An arginine on a target helix, its charged tip beside a patch of leucine and isoleucine side chains, was the most distinctive residue of the site. The target was an ISAs1 family transposase from Chromatiaceae, and its partner was a 69-residue minibinder.

Target sequence: AMGAQVKIAALIRARGADYVLALKGNQGTLAAEVEEAFIDADVRDYAGYRSELVETVETGHGRRETRRYRTLGNLEAVPQRAAWQDMNMIGMVESEREVNDKLTRELRFYIGSIGLEAATFARAVRTHWTVENQLH

Starting binder sequence: MEPDFDVEEIREIIEENLPEFENLKEWWEIVVIRPKGGEPIYYPFELSSSSPEEAKRFFERLIKALEER

This is the structural model for those sequences.
């Protein structure tokens, strides 16, 4: 596991803030655990799971983007959560883009100390994507 | 001025984990959410470099965000 990211998460929590962190290939074991947790929940259509979903649709210039933001609080399938201060949820964003009748899909996974409110999760994710465009 | 634990603690985290930062293959992003007496403030951060200097700048921005009110 990455010691620096775990320590950064702990520092954020010690200061009374929350974190939402994207999982990339450098978190291989954790990412696999999170992905498997979502797969297991999805097979059951999230029945009985602590979960929320919000969907957004954006259109323009002949294209359509649909994003589904899903939170999950059942973390028994994520053993590595024990290393992370106050990991309270895992998140998934499914992005669907339709351009000229061509459909593409992407999944991204997240962990965080926030609650299960999908709107809060979606806002955190979108904040990064909207300001990444050089307005830092 | 040596202020809070924050600056020194972050420097230590950087120094203790330099090899990990030097071996990053993909960037990673983190959003820090601070409560305020109103709408919470969202601070996006990303680290996509194995440079110790860039890692230091990343953490300095993070510390500043955690200390603002």
């Amino acid at each position: 596991a990455m010691g620096a990211q775990v320590k950064i998460a702990a520092l954020i929590r010690a200061r009374g803030a929350d974190y939402v962190l994207a999982l990339k290939g450098n978190q291989g074991t954790l990412a696999a655990e999170v992905e498997e947790a979502f797969i297991d929940a999805d097979v059951r259509d999230y029945a009985g799971y602590r979960s929320e979903l919000v969907e957004t649709v954006e259109t323009g210039h002949g294209r359509r983007e649909t994003r589904r933001y899903r939170t999950l609080g059942n973390l028994e399938a994520v053993p590595q959560r024990a290393a992370w201060q106050d990991m309270n949820m895992i998140g998934m964003v499914e992005s669907e883009r339709e351009v000229n009748d061509k459909l593409t899909r992407e999944l991204r996974f997240y962990i965080g100390s926030i609650g299960l409110e999908a709107a809060t999760f979606a806002r955190a994710v979108r904040t990064h994507w909207t300001v990444e465009n050089q307005l830092h | 001025m040596e202020p809070d634990f924050d600056v020194e603690e972050i420097r230590e985290i950087i120094e203790e984990n330099l090899p990990e930062f030097e071996n990053l293959k993909e960037w990673w992003e983190i959003v820090v959410i601070r409560p305020k007496g109103g709408e919470p403030i969202y601070y996006p951060f990303e680290l996509s470099s194995s440079s110790p200097e860039e890692a230091k700048r990343f953490f300095e921005r993070l510390i500043k965000a955690l200390e603002e009110r």

All structures and outcomes were computed from models of the interface, and none was measured.

In the starting model, the binder's first strand paired with a target strand, with binder Glu29, Val31 and Ile33 forming backbone hydrogen bonds to target Ala22, Val20 and Asp18. The binder's helices met the target helix carrying Ala4, Ile8, Leu11, Ile12 and that arginine, Arg15. Its second strand lay against another target helix, around Arg123 and His128. Each design introduced one replacement into the parent sequence, meaning the best sequence at that point, and was compared with it.

What p.Leu62Ala did to predicted binding was weaken it. Binder Leu62, in the second helix, had only grazed target Ile8 and Ile12. The alanine design could not be placed reliably on the target, so its contacts were unknown, although the shorter side chain may have left a gap in the nonpolar packing. Leucine was retained.

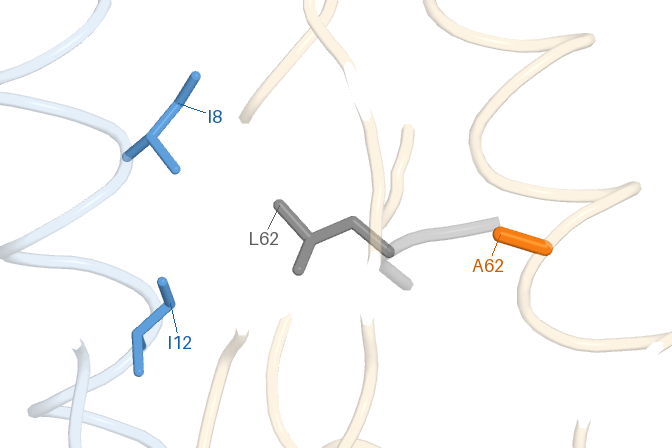
The p.Leu62Ala design is laid onto the parent pose near target Ile8 and Ile12, with the old side chain gray, the new one orange and target residues blue. Each close-up shows one of several predicted models, with close polar atoms joined by dashes; only those that persist from model to model count as bonds in the text.

The p.Val7Asp design was assessed next, and its predicted binding was stronger than that of the parent sequence. Neither valine nor aspartate at this position in the binder's first helix kept a consistent contact with the target. Elsewhere, binder Glu67 gained a salt bridge with target Arg15 and binder Glu46 a hydrogen bond to target His128, while binder Glu26 lost its bond to the backbone of target Gly25. The benefit was therefore probably indirect. Asp7 entered the parent sequence.

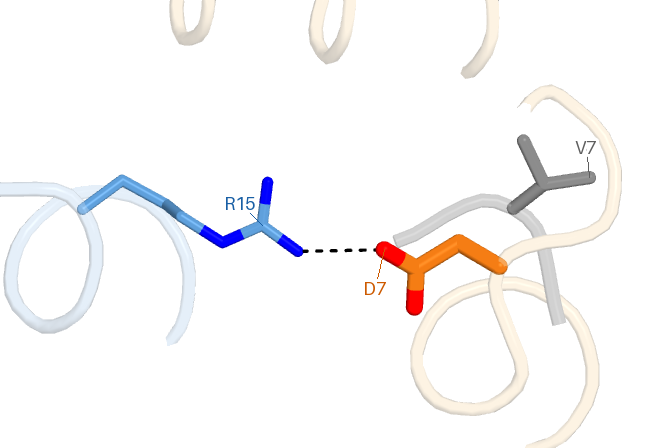
The p.Val7Asp replacement is shown with target Arg15.

Modelled binding to the target, given p.Asn17Ala, dropped. Binder Asn17, in the first helix, had rested against target Ala4 and hydrogen-bonded to its backbone, whereas alanine scarcely reached that residue. A methyl group cannot reproduce an amide's hydrogen bond, which plausibly explained the decline. The bond between binder Glu46 and target His128 also disappeared, and despite some new packing elsewhere, the replacement was discarded.

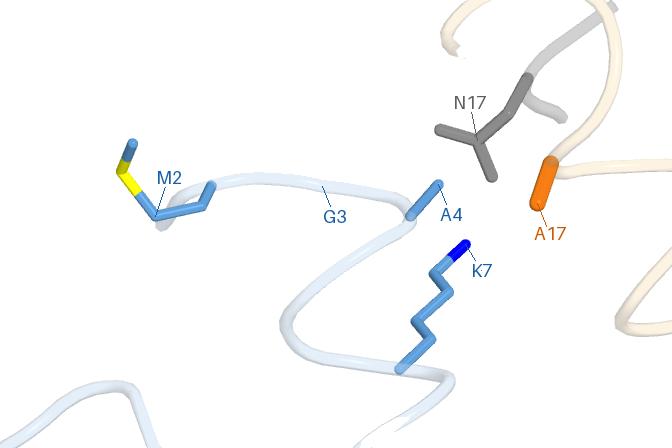
The p.Asn17Ala replacement is shown with target Met2, Gly3, Ala4 and Lys7.

As a result of p.Glu67Phe, predicted affinity was gained. In the binder's second helix, the glutamate's salt bridge with target Arg15 gave way to phenylalanine packing against the same residue. Arginine offers an aliphatic stem and a flat charged group, either of which can suit an aromatic ring. Contacts along the first helix shifted too, with binder Glu20 taking over from Glu16 as the salt-bridge partner of target Lys7. Phe67 was carried forward.

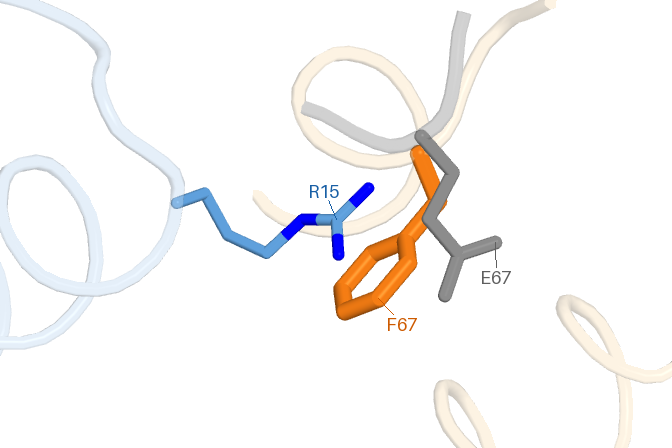
The p.Glu67Phe replacement is shown beside target Arg15.

The effect of p.Leu62Phe was to weaken predicted binding greatly. Binder Leu62 by now sat against target Ile8 and Ile12, and phenylalanine met the same residues, so the contacts alone did not explain the loss. Together with the alanine result, it suggested a space of limited size, underfilled by a methyl group and crowded by a rigid ring. The parent sequence kept leucine.

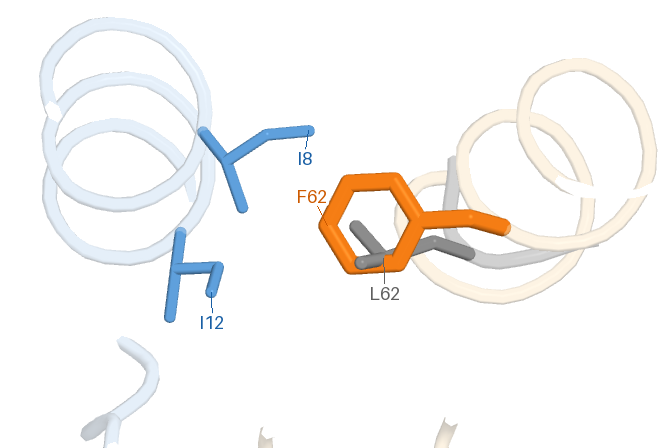
The p.Leu62Phe replacement is shown with target Ile8 and Ile12.

For the p.Pro40Glu design, computed binding was about on par with that of the parent sequence. Binder Pro40, in the loop between the strands, had only brushed target Arg123, and glutamate found no lasting partner. Apparently little was given up, and the nearby positive charge was not enough to produce a salt bridge. The replacement was not adopted.

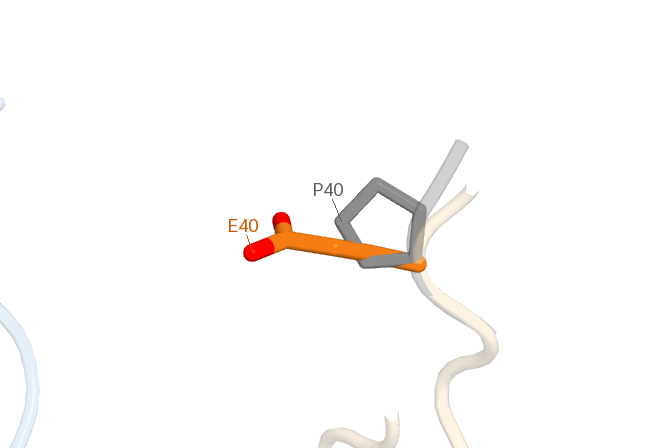
The p.Pro40Glu replacement is shown, with no target residue near enough to be drawn.

Predicted binding, given p.Glu29Gln, stayed roughly level. This residue of the binder's first strand kept its backbone pairing with target Ala22 and its packing against target His128, but exchanged a salt bridge with target Arg108 for a hydrogen bond to target Glu132. One polar contact may have compensated for the other, while the strand pairing did not require a charge. Glu29 remained.

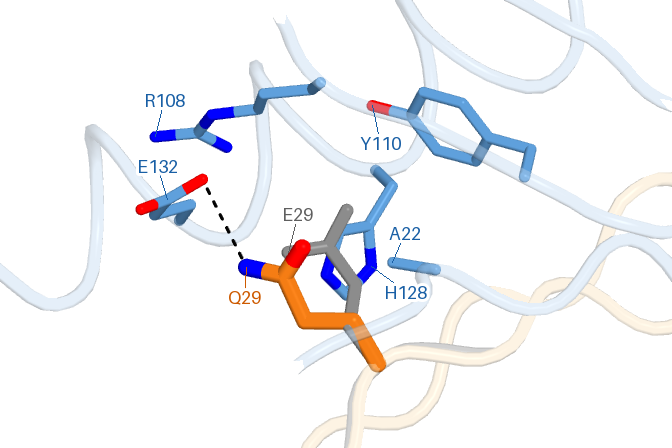
The p.Glu29Gln replacement is shown with target Ala22, Arg108, Tyr110, His128 and Glu132.

With p.Trp27Glu, the binder gained predicted affinity. Binder Trp27, in the loop before the first strand, had leaned on target Lys24, whereas glutamate made only glancing contact with target Gln5, Lys24 and Asn26. Binder Glu46 also regained its hydrogen bond to target His128. An acidic side chain may have suited this polar, lysine-bearing edge better than a bulky ring, although it formed no salt bridge there. Glu27 joined the parent sequence.

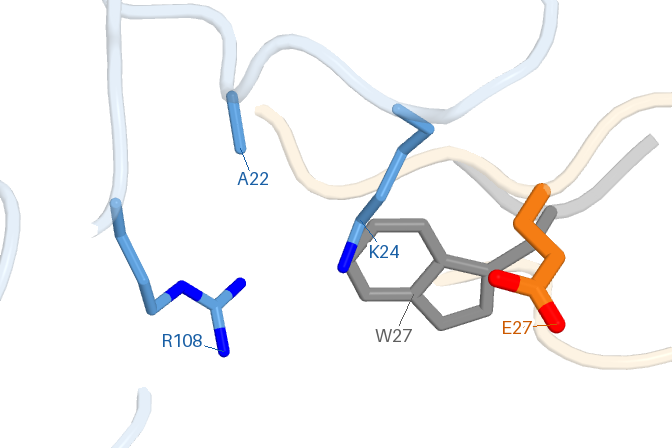
The p.Trp27Glu replacement is shown with target Ala22, Lys24 and Arg108.

What p.Val32Ala did to modelled binding was weaken it severely. Binder Val32 had projected from the first strand onto target Ile12, and the alanine design yielded no dependable bound arrangement. Valine both favors strand geometry and supplies nonpolar bulk, so its removal may have undermined the paired strand as well as the packing beside it. The replacement was rejected.

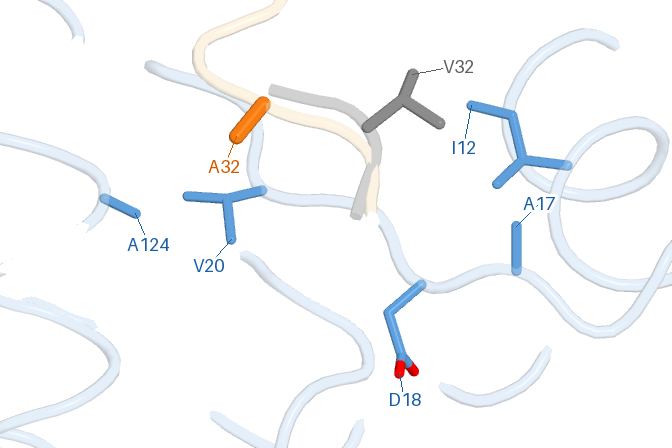
The p.Val32Ala replacement is shown with target Ile12, Ala17, Asp18, Val20 and Ala124.

When p.Val31Gly was assessed, its predicted binding was far weaker than that of the parent sequence. Glycine preserved the first strand's backbone hydrogen bonding to target Val20 but lost the valine's packing against target Ala124 and His128. The bond from binder Glu46 to that histidine went as well. Backbone pairing alone thus appeared insufficient, and glycine's flexibility may have added to the cost. Val31 was kept.

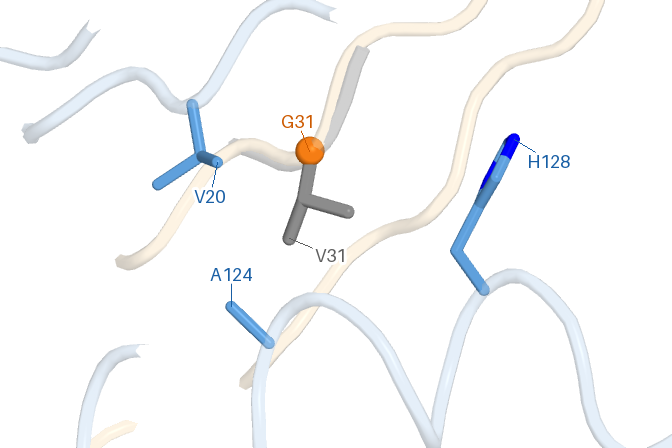
The p.Val31Gly replacement is shown with target Val20, Ala124 and His128.

Computed binding, given p.Trp28Ile, rose. At the start of the binder's first strand, tryptophan had covered target Ala4, Gln5 and Ile8, of which isoleucine retained only Gln5. In the second helix, however, binder Phe58 now reached target Ile8 and binder Phe59 reached target Leu11. The smaller, strand-favoring residue may have let that helix settle against the nonpolar patch. Ile28 was carried forward, although the hydrogen bond from binder Glu46 to target His128 was lost.

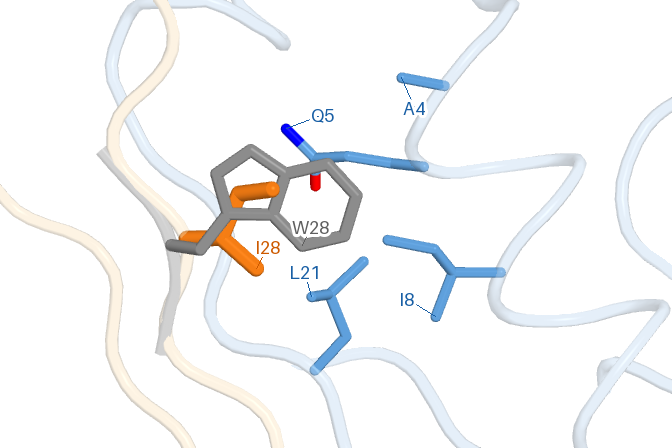
The p.Trp28Ile replacement is shown with target Ala4, Gln5, Ile8 and Leu21.

As a result of p.Phe45Leu, predicted affinity was lost. Both side chains, on the binder's second strand, only skimmed target His128, so their direct contacts offered no explanation. Binder Arg34 came close to the similarly charged target Arg15, and that repulsion may have outweighed new contacts between binder Glu46 and target His128. The parent sequence was unchanged.

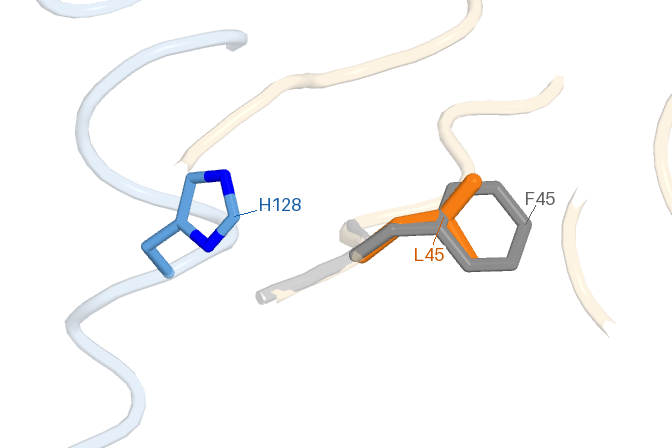
The p.Phe45Leu replacement is shown beside target His128.

The effect of p.Leu66Glu on predicted binding was a large weakening. Binder Leu66, in the second helix, had nestled against target Ile12 and Arg15, whereas glutamate held no stable contact, even with the arginine. The cost of burying a charge against isoleucine was a likely cause. The disturbance extended further, as binder Phe21 left target Ala4 and binder Glu29 approached the likewise negative target Glu132. Leucine stayed.

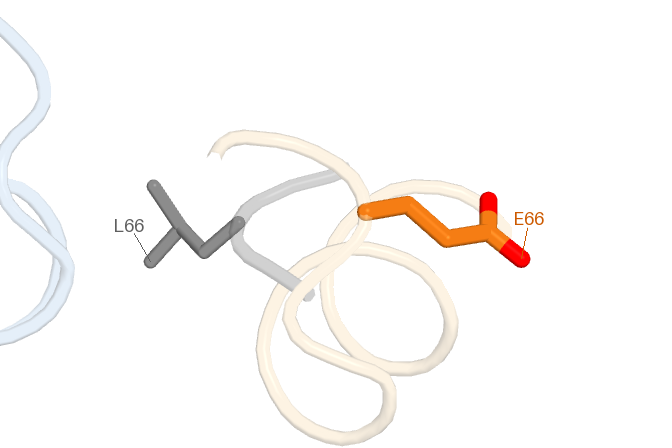
The p.Leu66Glu replacement is shown with the parent binder laid onto the new pose and no target residue close enough to be drawn.

In the p.Glu39Phe design, modelled binding was comparable to that of the parent sequence. Binder Glu39, in the loop between the strands, gave up its salt bridge with target Arg123, and phenylalanine made no persistent contact in its place. The bridge may have contributed little, or new packing of binder Ile63 against target Leu11 may have offset its loss. The replacement was set aside.

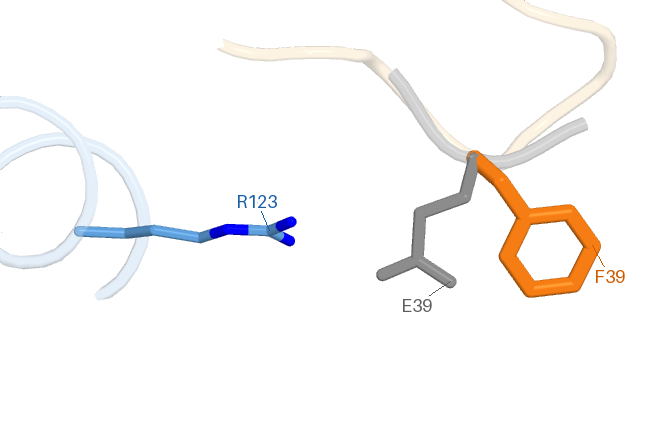
The p.Glu39Phe replacement is shown beside target Arg123.

Expected binding, given p.Glu46Leu, remained about level. In the parent sequence, binder Glu46 on the second strand had only marginal contact with target His128, and leucine did not engage the target consistently. The glutamate's hydrogen bond had come and gone in earlier designs, which also suggested a peripheral role. Leucine was not adopted.

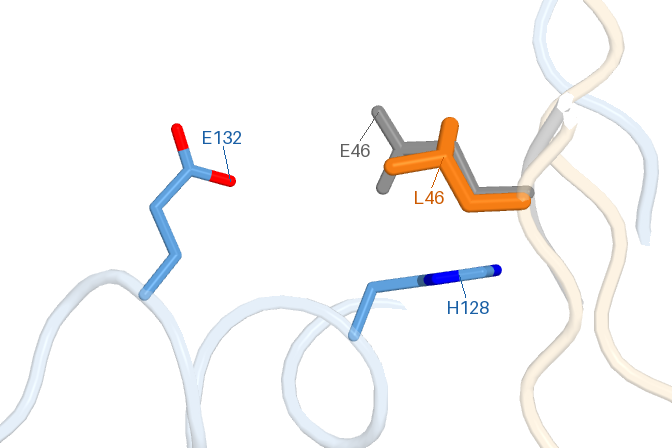
The p.Glu46Leu replacement is shown with target His128 and Glu132.

With p.Phe21Arg, the binder lost predicted affinity. Binder Phe21, in the first helix, had lain against target Ala4 and Ile8, while arginine established no regular contact. Binder Ile13 and Phe59 also lost their packing against target Leu11. This nonpolar surface presumably offered no compensation for a charged group, and Phe21 was retained.

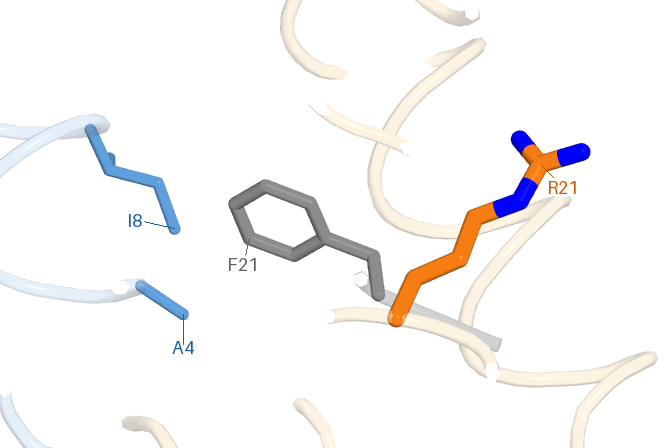
The p.Phe21Arg replacement is shown with target Ala4 and Ile8.

What p.Leu62Ile did to predicted binding was leave it essentially as it was. Isoleucine in the binder's second helix kept the contact with target Ile8 but not that with target Ile12, and binder Glu20 gained packing against target Ala4. Compared with alanine and phenylalanine, it suggested that an aliphatic side chain of leucine's size mattered more than its exact branching. The parent sequence kept Leu62.

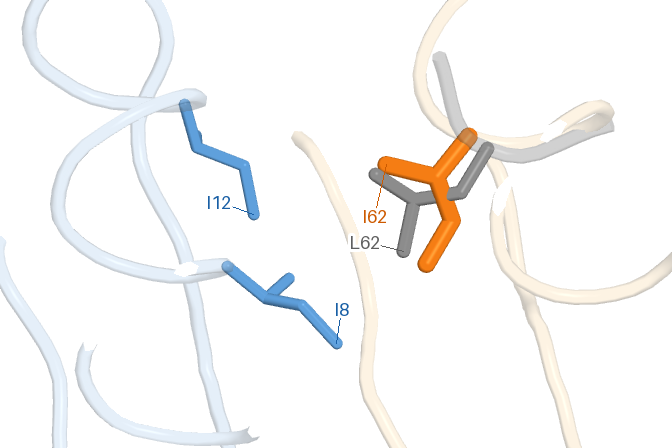
The p.Leu62Ile replacement is shown with target Ile8 and Ile12.

The p.Leu66Ala design was predicted to bind more weakly than the parent sequence. Alanine still touched target Ile12 but no longer reached target Arg15, and binder Phe58, on the same helix, lost contact with target Ile8. The decline was smaller than with glutamate, consistent with a shortened nonpolar side chain being less disruptive here than a charged one. The replacement was discarded.

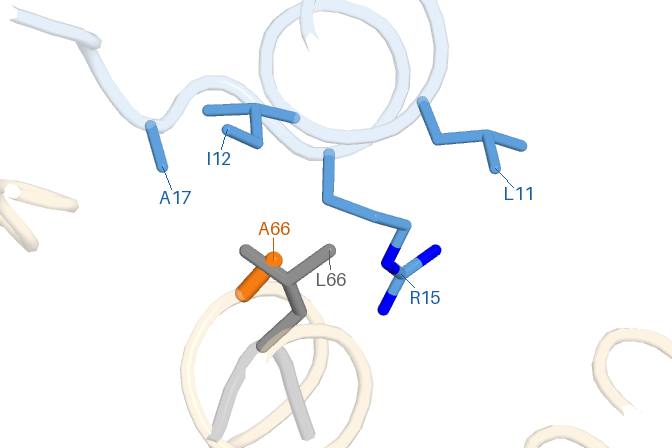
The p.Leu66Ala replacement is shown with target Leu11, Ile12, Arg15 and Ala17.

Modelled binding, given p.Glu26Ser, held roughly steady. Binder Glu26, in the loop before the first strand, had hydrogen-bonded to target Gln5 and Asn26, and serine kept only the bond and packing with Asn26. The salt bridge between binder Glu20 and target Lys7 also lapsed. A small polar residue seemed adequate at this edge, but it offered no advantage and was not carried forward.

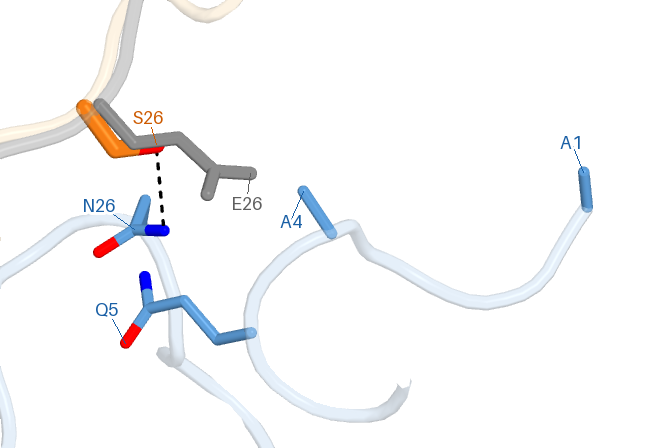
The p.Glu26Ser replacement is shown with target Ala1, Ala4, Gln5 and Asn26.

The best design overall combined p.Val7Asp, p.Trp27Glu, p.Trp28Ile and p.Glu67Phe. Its predicted binding was far stronger than that of the starting binder, and its interface was modelled with confidence.

Final binder sequence: MEPDFDDEEIREIIEENLPEFENLKEEIEIVVIRPKGGEPIYYPFELSSSSPEEAKRFFERLIKALFER

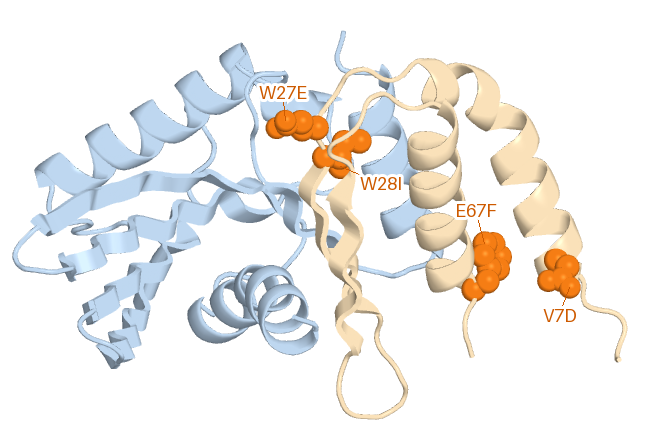
The whole final complex is shown with the target pale blue, the binder pale orange and the side chains that differ from the start as orange spheres.

Taken together, the predictions favored a binder strand that paired with target Asp18, Val20 and Ala22 and carried branched nonpolar side chains on both faces. Binder Val31 met target Ala124 and His128 on one face, and binder Val32 met target Ile12 on the other. The target helix from Ala4 to Arg15 was best served by close-fitting nonpolar cover, supplied by binder Phe21, leucine or isoleucine at position 62, Leu66 and Phe67. Binder Asn17 was preferred to alanine, probably for its hydrogen bond to the target backbone. Isoleucine was preferred to tryptophan at binder position 28, and acidic residues improved on the originals at positions 7 and 27 without firm contacts of their own.

The predictions disfavored trimming binder positions 31, 32, 62 or 66, placing a ring at 62, introducing charge at 21 or 66, and exchanging Phe45 for leucine. Binder positions 26, 29, 39, 40 and 46 tolerated the replacements tried, even where a salt bridge was lost. Predicted affinity for this target thus appeared to depend less on individual charge pairs than on a well-supported strand and nonpolar side chains of suitable size around it.